# Side-chain swaps in a minibinder against ribosomal protein uS7

The target is uS7, a protein of the small ribosomal subunit, from Buchnera aphidicola subsp. Baizongia pistaciae. Its site comprises a helical stretch from K136 to A152, strand residues V75, V80 and S83 to Q86, and the tail Y154, R155 and W156.

Target sequence: MPRRRGIGHRKILSDPKFSSEMVAKLINIIMVDGKKSIAEEIVYQALTMLAKKIGKPELEVLELALENVRPTVEVKSRRVGGSTYQVPIEVRPVRRHALAMRWIVHSARKRIDKSMIIRLSNELSDAIENKGSAVKKREDVHRMAEANKAFAHYRW

Starting binder, 93 residues: SAFERFKARVLARVAKFREQIKGFSPKEQRILERIFSKIEELANEGKDENEPPIISFLAMALVLIEYVEKGEEYEGFVRQLASGLDDENLLDQ

All structures and binding effects here are computed, and none is measured. Every swap is in the binder, and each mutant is compared with the parent, the best design up to that point.

1. S56N changes a serine in helix 3 that hydrogen-bonds to target N148. The swap is expected to weaken the complex. The mutant has no reliable predicted placement on the target, so its contacts are unknown. The longer amide may fit poorly where the small hydroxyl sits in this parent.

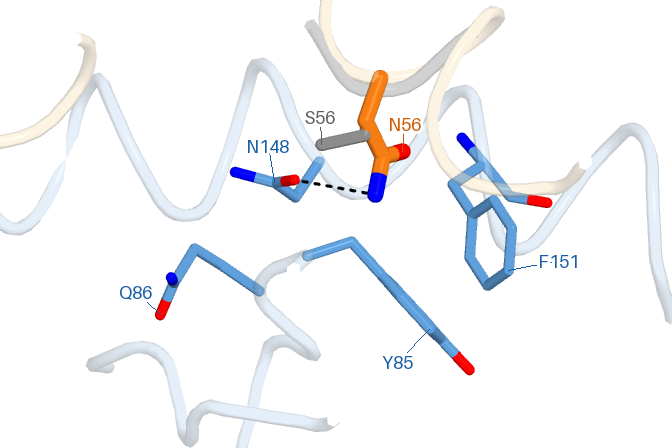
S56N is shown with target Y85, Q86, N148 and F151, with the old side chain gray, the new one orange and target residues blue, as in all close-ups. Each close-up shows one of several predicted models, with close polar atoms joined by dashes; the description keeps to bonds found in a majority of the models.

2. F3Y+E72D alters a helix 1 phenylalanine resting on target W156 and a loop glutamate that forms a salt bridge with target R143. Predicted binding decreases, and the model cannot dock the mutant with confidence. Aspartate keeps the charge but shortens its reach, while tyrosine adds a hydroxyl to a nonpolar contact. Either could be responsible.

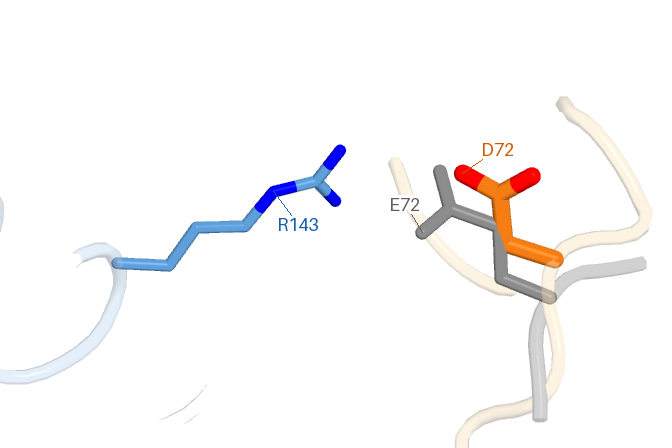
E72D is shown with target R143.

3. P52L+Y67W changes two residues of helix 3. P52 grazes target Y85, while Y67 hydrogen-bonds to target D140 and R143 and lies against the arginine. The model expects binding to fall sharply and gives no dependable arrangement. Tryptophan is bulkier and lacks the tyrosine hydroxyl, a plausible cost at this charged patch, but losing the proline may also matter.

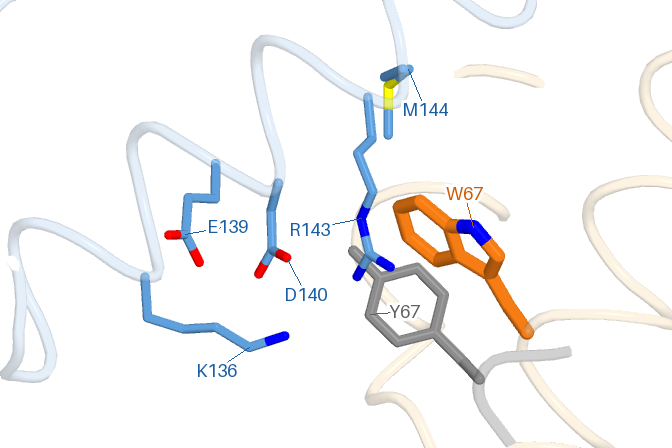
Y67W is shown with target K136, E139, D140, R143 and M144.

4. L81F enlarges a helix 4 leucine that has only marginal contact with target M144. The mutant is predicted to bind more loosely than the parent. Its position on the target is uncertain, so no contacts explain the result. The ring may not be accommodated as this parent sits.

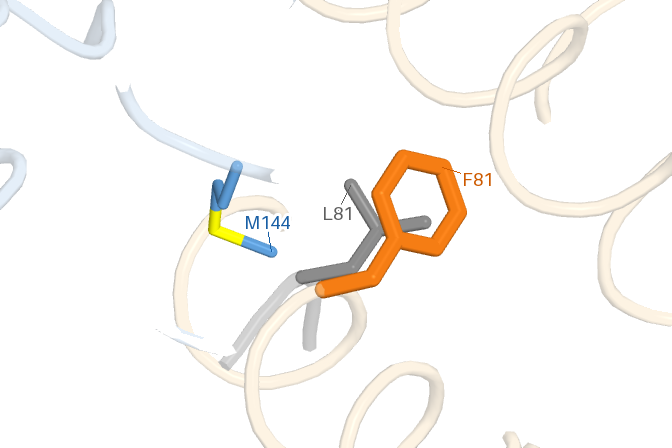
L81F is shown with target M144.

5. A2F replaces an alanine in helix 1 whose backbone hydrogen-bonds to target Y154. With this swap, the modelled interaction is favoured. F2 packs against Y154 in place of the hydrogen bond, and its ring probably covers more of the aromatic tail than a methyl group can. The mutant becomes the parent.

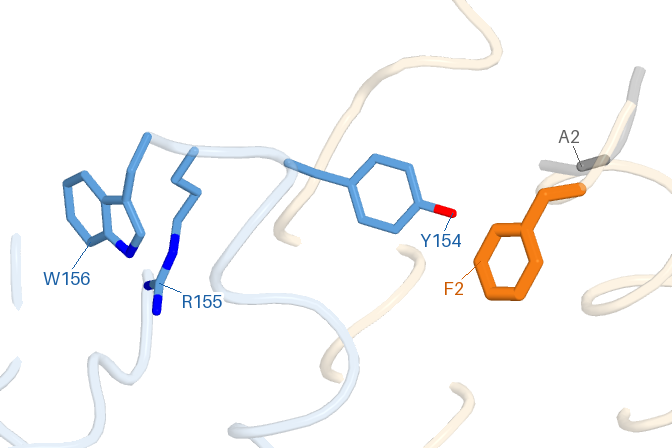
A2F is shown with target Y154, R155 and W156.

6. Q80H changes a helix 4 glutamine that leans on target M144. The swap is expected to weaken the complex greatly, and no trustworthy pose emerges. A rigid imidazole may be unable to follow the surface as the flexible glutamine does.

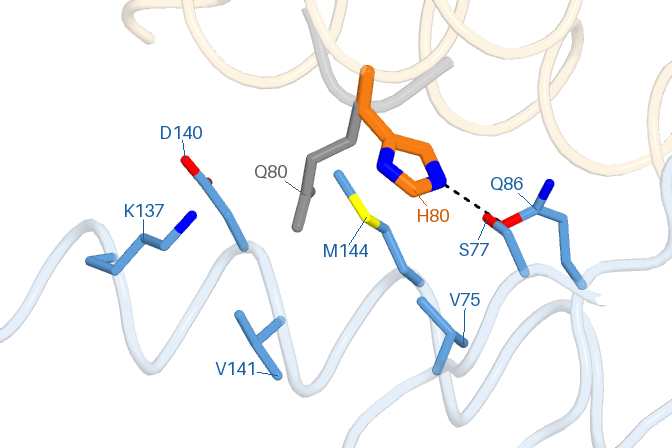
Q80H is shown with target V75, Q86, K137, D140, V141 and M144.

7. F57H replaces a helix 3 phenylalanine that only brushes target T84. Predicted binding shows essentially no change. Histidine makes the same faint contact, which suggests that ring polarity matters little here in this parent. The swap is not kept.

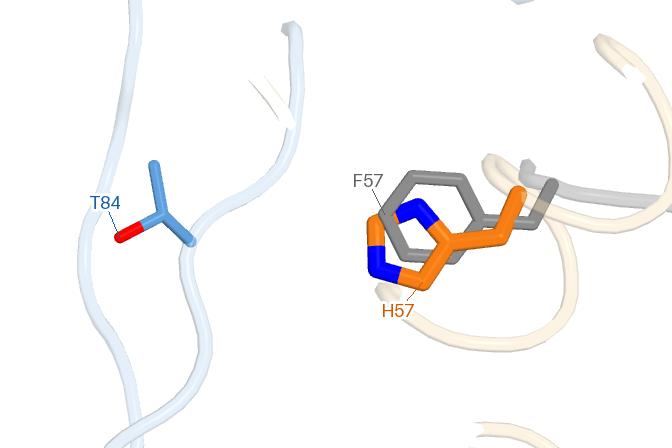
F57H is shown with target T84.

8. E51I+E73D changes E51 in helix 3, which has no persistent target contact in the current parent, and E73 in a loop, whose backbone hydrogen-bonds to target K136. The model expects binding to rise. I51 likewise makes no lasting contact, and D73 keeps the backbone bond, which needs no particular side chain. The binder shifts, however: its F6 meets target W156, its E49 meets target V80 and its S56 meets target Y85, while its I55 leaves target Y154. The gain may come from this reseating and cannot be assigned to either swap alone. Both are carried forward with A2F.

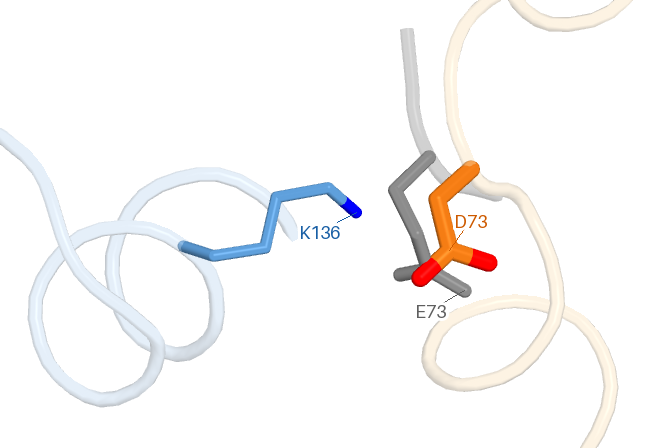
E73D is shown with target K136.

9. I55L changes a helix 3 isoleucine that now sits against target F151 and W156. The predicted binding is about the same as the parent's. Leucine keeps W156 and loses F151, so an aliphatic side chain of equal size appears to serve despite its different branching. The parent retains isoleucine.

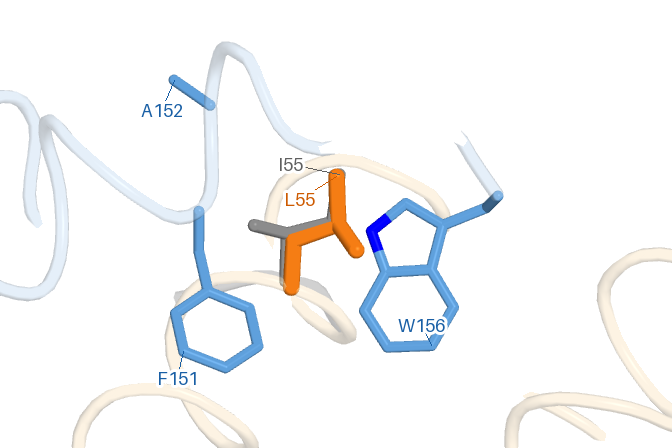
I55L is shown with target F151, A152 and W156.

10. E49F replaces the helix 3 glutamate that lies against target V80. In the model, the interaction is disfavoured. F49 merely skims target S83 and Y85, and the binder moves. Its F2 gains target F151 and its P52 gains target W156, but its F6 and L58 lose W156 and its S56 loses target Y85. The ring seems to displace more useful packing than it supplies.

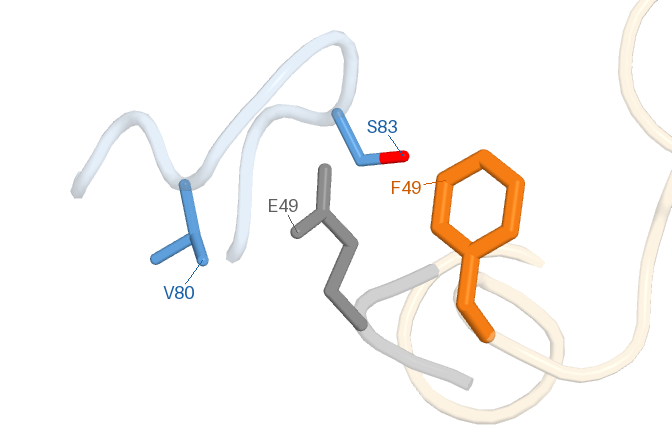
E49F is shown with target V80 and S83.

11. V10I+P53E alters a helix 1 valine in slight contact with target W156 and a helix 3 proline nestled against target V80 and Y85. The pair is expected to weaken the complex. I10 now packs on W156, but E53 contacts target T84 instead of the proline's partners. Binder E49 also loses V80, and binder S56 loses Y85. A charged side chain probably suits this nonpolar strand surface less than proline does, although the swaps are not tested separately.

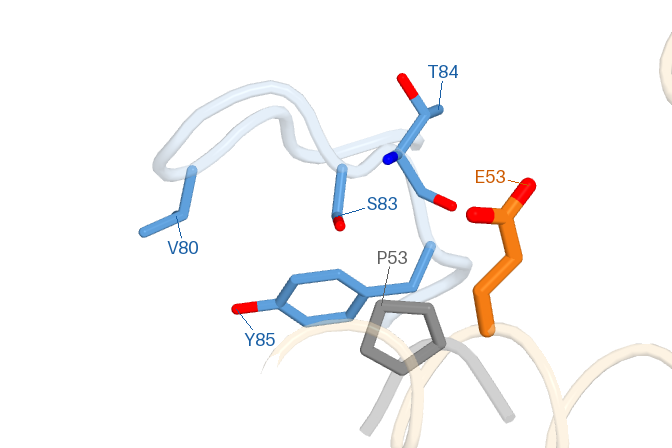
P53E is shown with target V80, S83, T84 and Y85.

12. E49D+L58R changes two residues of helix 3: E49, which touches target V80, and L58, which packs against target F151 and W156. Predicted binding decreases steeply, with no credible docking. Placing a charge in a hydrophobic contact between two aromatic rings is the likelier cause, but the shorter aspartate may contribute.

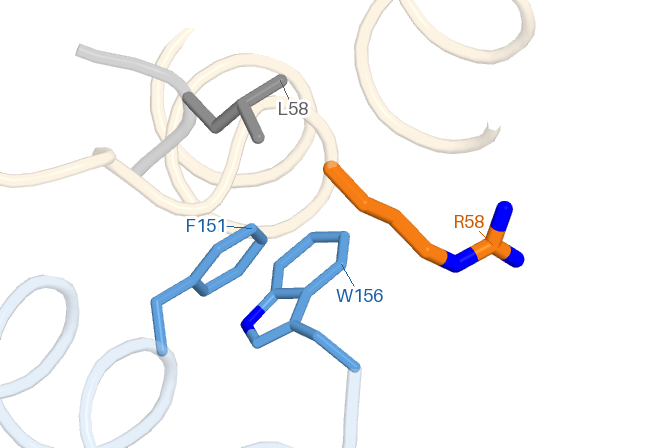
L58R, with the mutant laid onto the parent's pose, is shown with target F151 and W156.

13. I55P replaces the helix 3 isoleucine that contacts target F151 and W156. The model expects binding to fall a long way and finds no convincing placement. Proline lacks a backbone amide hydrogen and offers less nonpolar reach. Since leucine is tolerated here, a distorted helix or lost packing is a reasonable explanation.

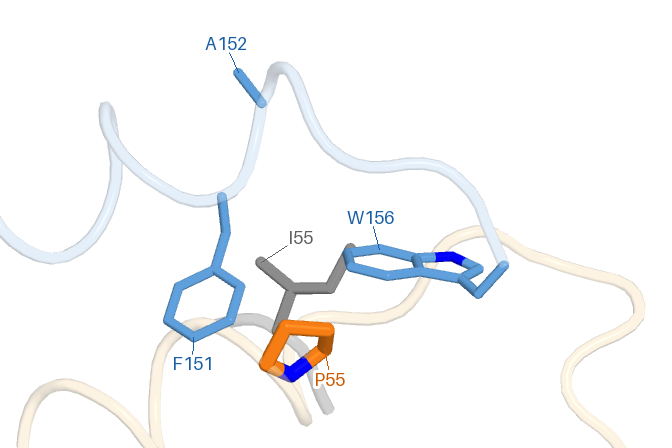
I55P is shown with target F151, A152 and W156.

14. K38L changes a helix 2 lysine at the fringe of the interface, just within reach of target S83. The mutant is predicted to be looser than the parent. L38 has no stable target contact. Binder F6 trades target W156 for F151, and binder N50 gains a hydrogen bond to target S83, while binder E49 and S56 lose target V80 and Y85, respectively. The effect appears indirect, and the contacts do not show how the swap causes it.

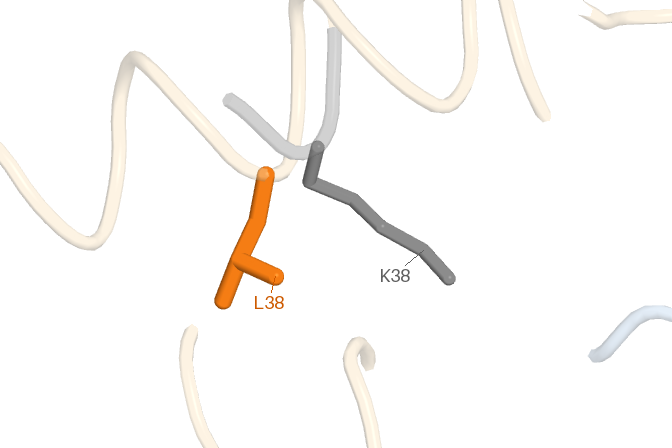
K38L is shown with the parent laid onto the new pose and no target residue close enough to be drawn.

15. L81F is tried again, now in the parent carrying A2F+E51I+E73D, where the leucine still scarcely reaches target M144. Here the modelled interaction is strongly favoured. F81 packs against target V75, Q86, D140, V141 and M144, bridging the strands and the helix.

Helix 3 of the binder adjusts as well. Its I55 exchanges target W156 for A152, its A59 exchanges target F151 for M144, its V63 gains target R143, and its S56 loses the hydrogen bond to target N148. The ring appears to fill a pocket that leucine leaves largely empty. Given the opposite result in mutant 4, the intervening swaps probably seat the binder so that the ring can enter. This mutant becomes the parent.

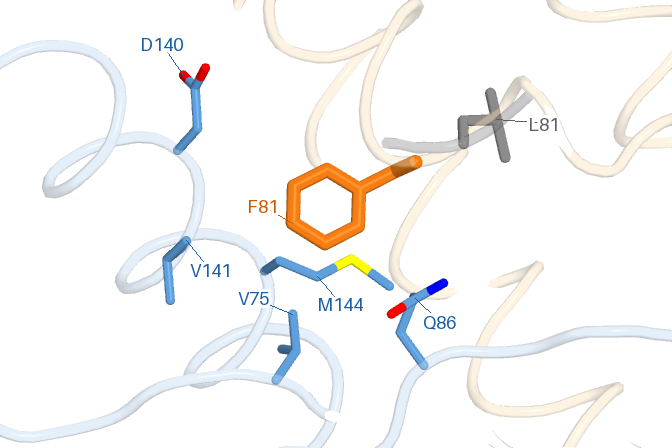
L81F is shown with target V75, Q86, D140, V141 and M144.

16. S56N+A82G changes S56 in helix 3, which now packs on target Y85 and hydrogen-bonds to the backbone of target Q86, and A82 in helix 4, which has no consistent target contact. The pair is expected to leave the complex about unchanged. N56 keeps both contacts and adds a hydrogen bond to target N148, while G82 stays clear of the target. Binder S83 gains a hydrogen bond to target Q86, but binder Q80 loses target K137 and binder F81 loses target D140. Gains and losses may cancel. The contrast with mutant 1 suggests that tolerance of asparagine depends on the surrounding design, possibly including G82. Neither swap is kept.

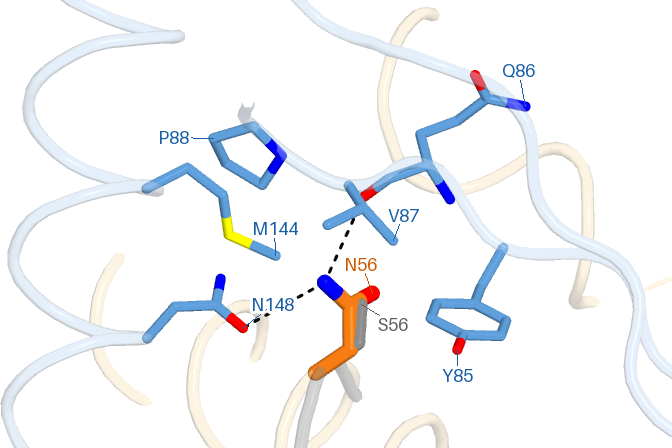
S56N is shown with target Y85, Q86, V87, P88, M144 and N148.

## The best design

The best design is mutant 15, which carries A2F+E51I+E73D+L81F. It is predicted to bind far better than the starting binder, and its interface is modelled with confidence.

Final binder: SFFERFKARVLARVAKFREQIKGFSPKEQRILERIFSKIEELANEGKDENIPPIISFLAMALVLIEYVEKGEDYEGFVRQFASGLDDENLLDQ

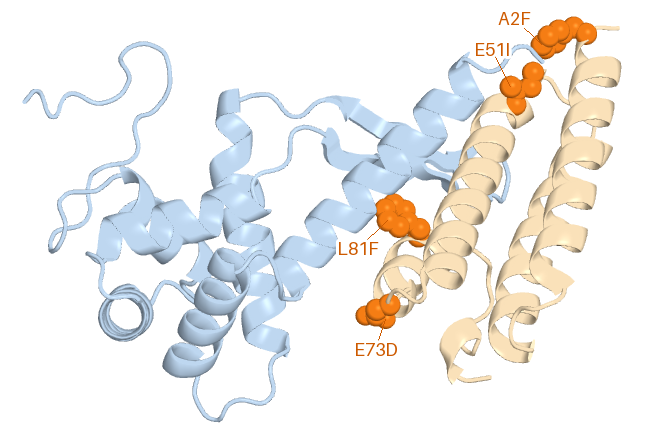
The whole final complex is shown with the target pale blue, the binder pale orange and the side chains that differ from the start as orange spheres.

## What the predictions favor

The predictions favor nonpolar cover for the target's aromatic end. Binder F2, F6, V10 and L58 gather around target W156, and binder I55, L58 and L62 lie against target F151. Binder R9 and R13 add packing there, with R9 also hydrogen-bonding to the backbone of target R155. A ring is preferred to alanine at binder position 2, and either isoleucine or leucine serves at 55.

At the centre, binder A59, M60, F77 and F81 surround target M144. Phenylalanine at 81 gives the largest predicted gain, but only in the design already carrying the other three swaps. On the strands, binder P53, S56 and F57 meet target Y85, and a small polar side chain at 56 bonds to the backbone of target Q86.

The charged end of the site is met by polar partners. Binder Y67 hydrogen-bonds to target D140, binder E72 pairs with target R143, and the backbone of binder D73 bonds to target K136.

The predictions argue against proline at binder position 55, histidine at 80, phenylalanine at 49 and leucine at 38. Charges at 53 and 58, tryptophan at 67 and a shorter acid at 72 are also suspect, though each is tested only alongside another swap. A swap rejected in one parent can merit retesting once the binder's seating has changed.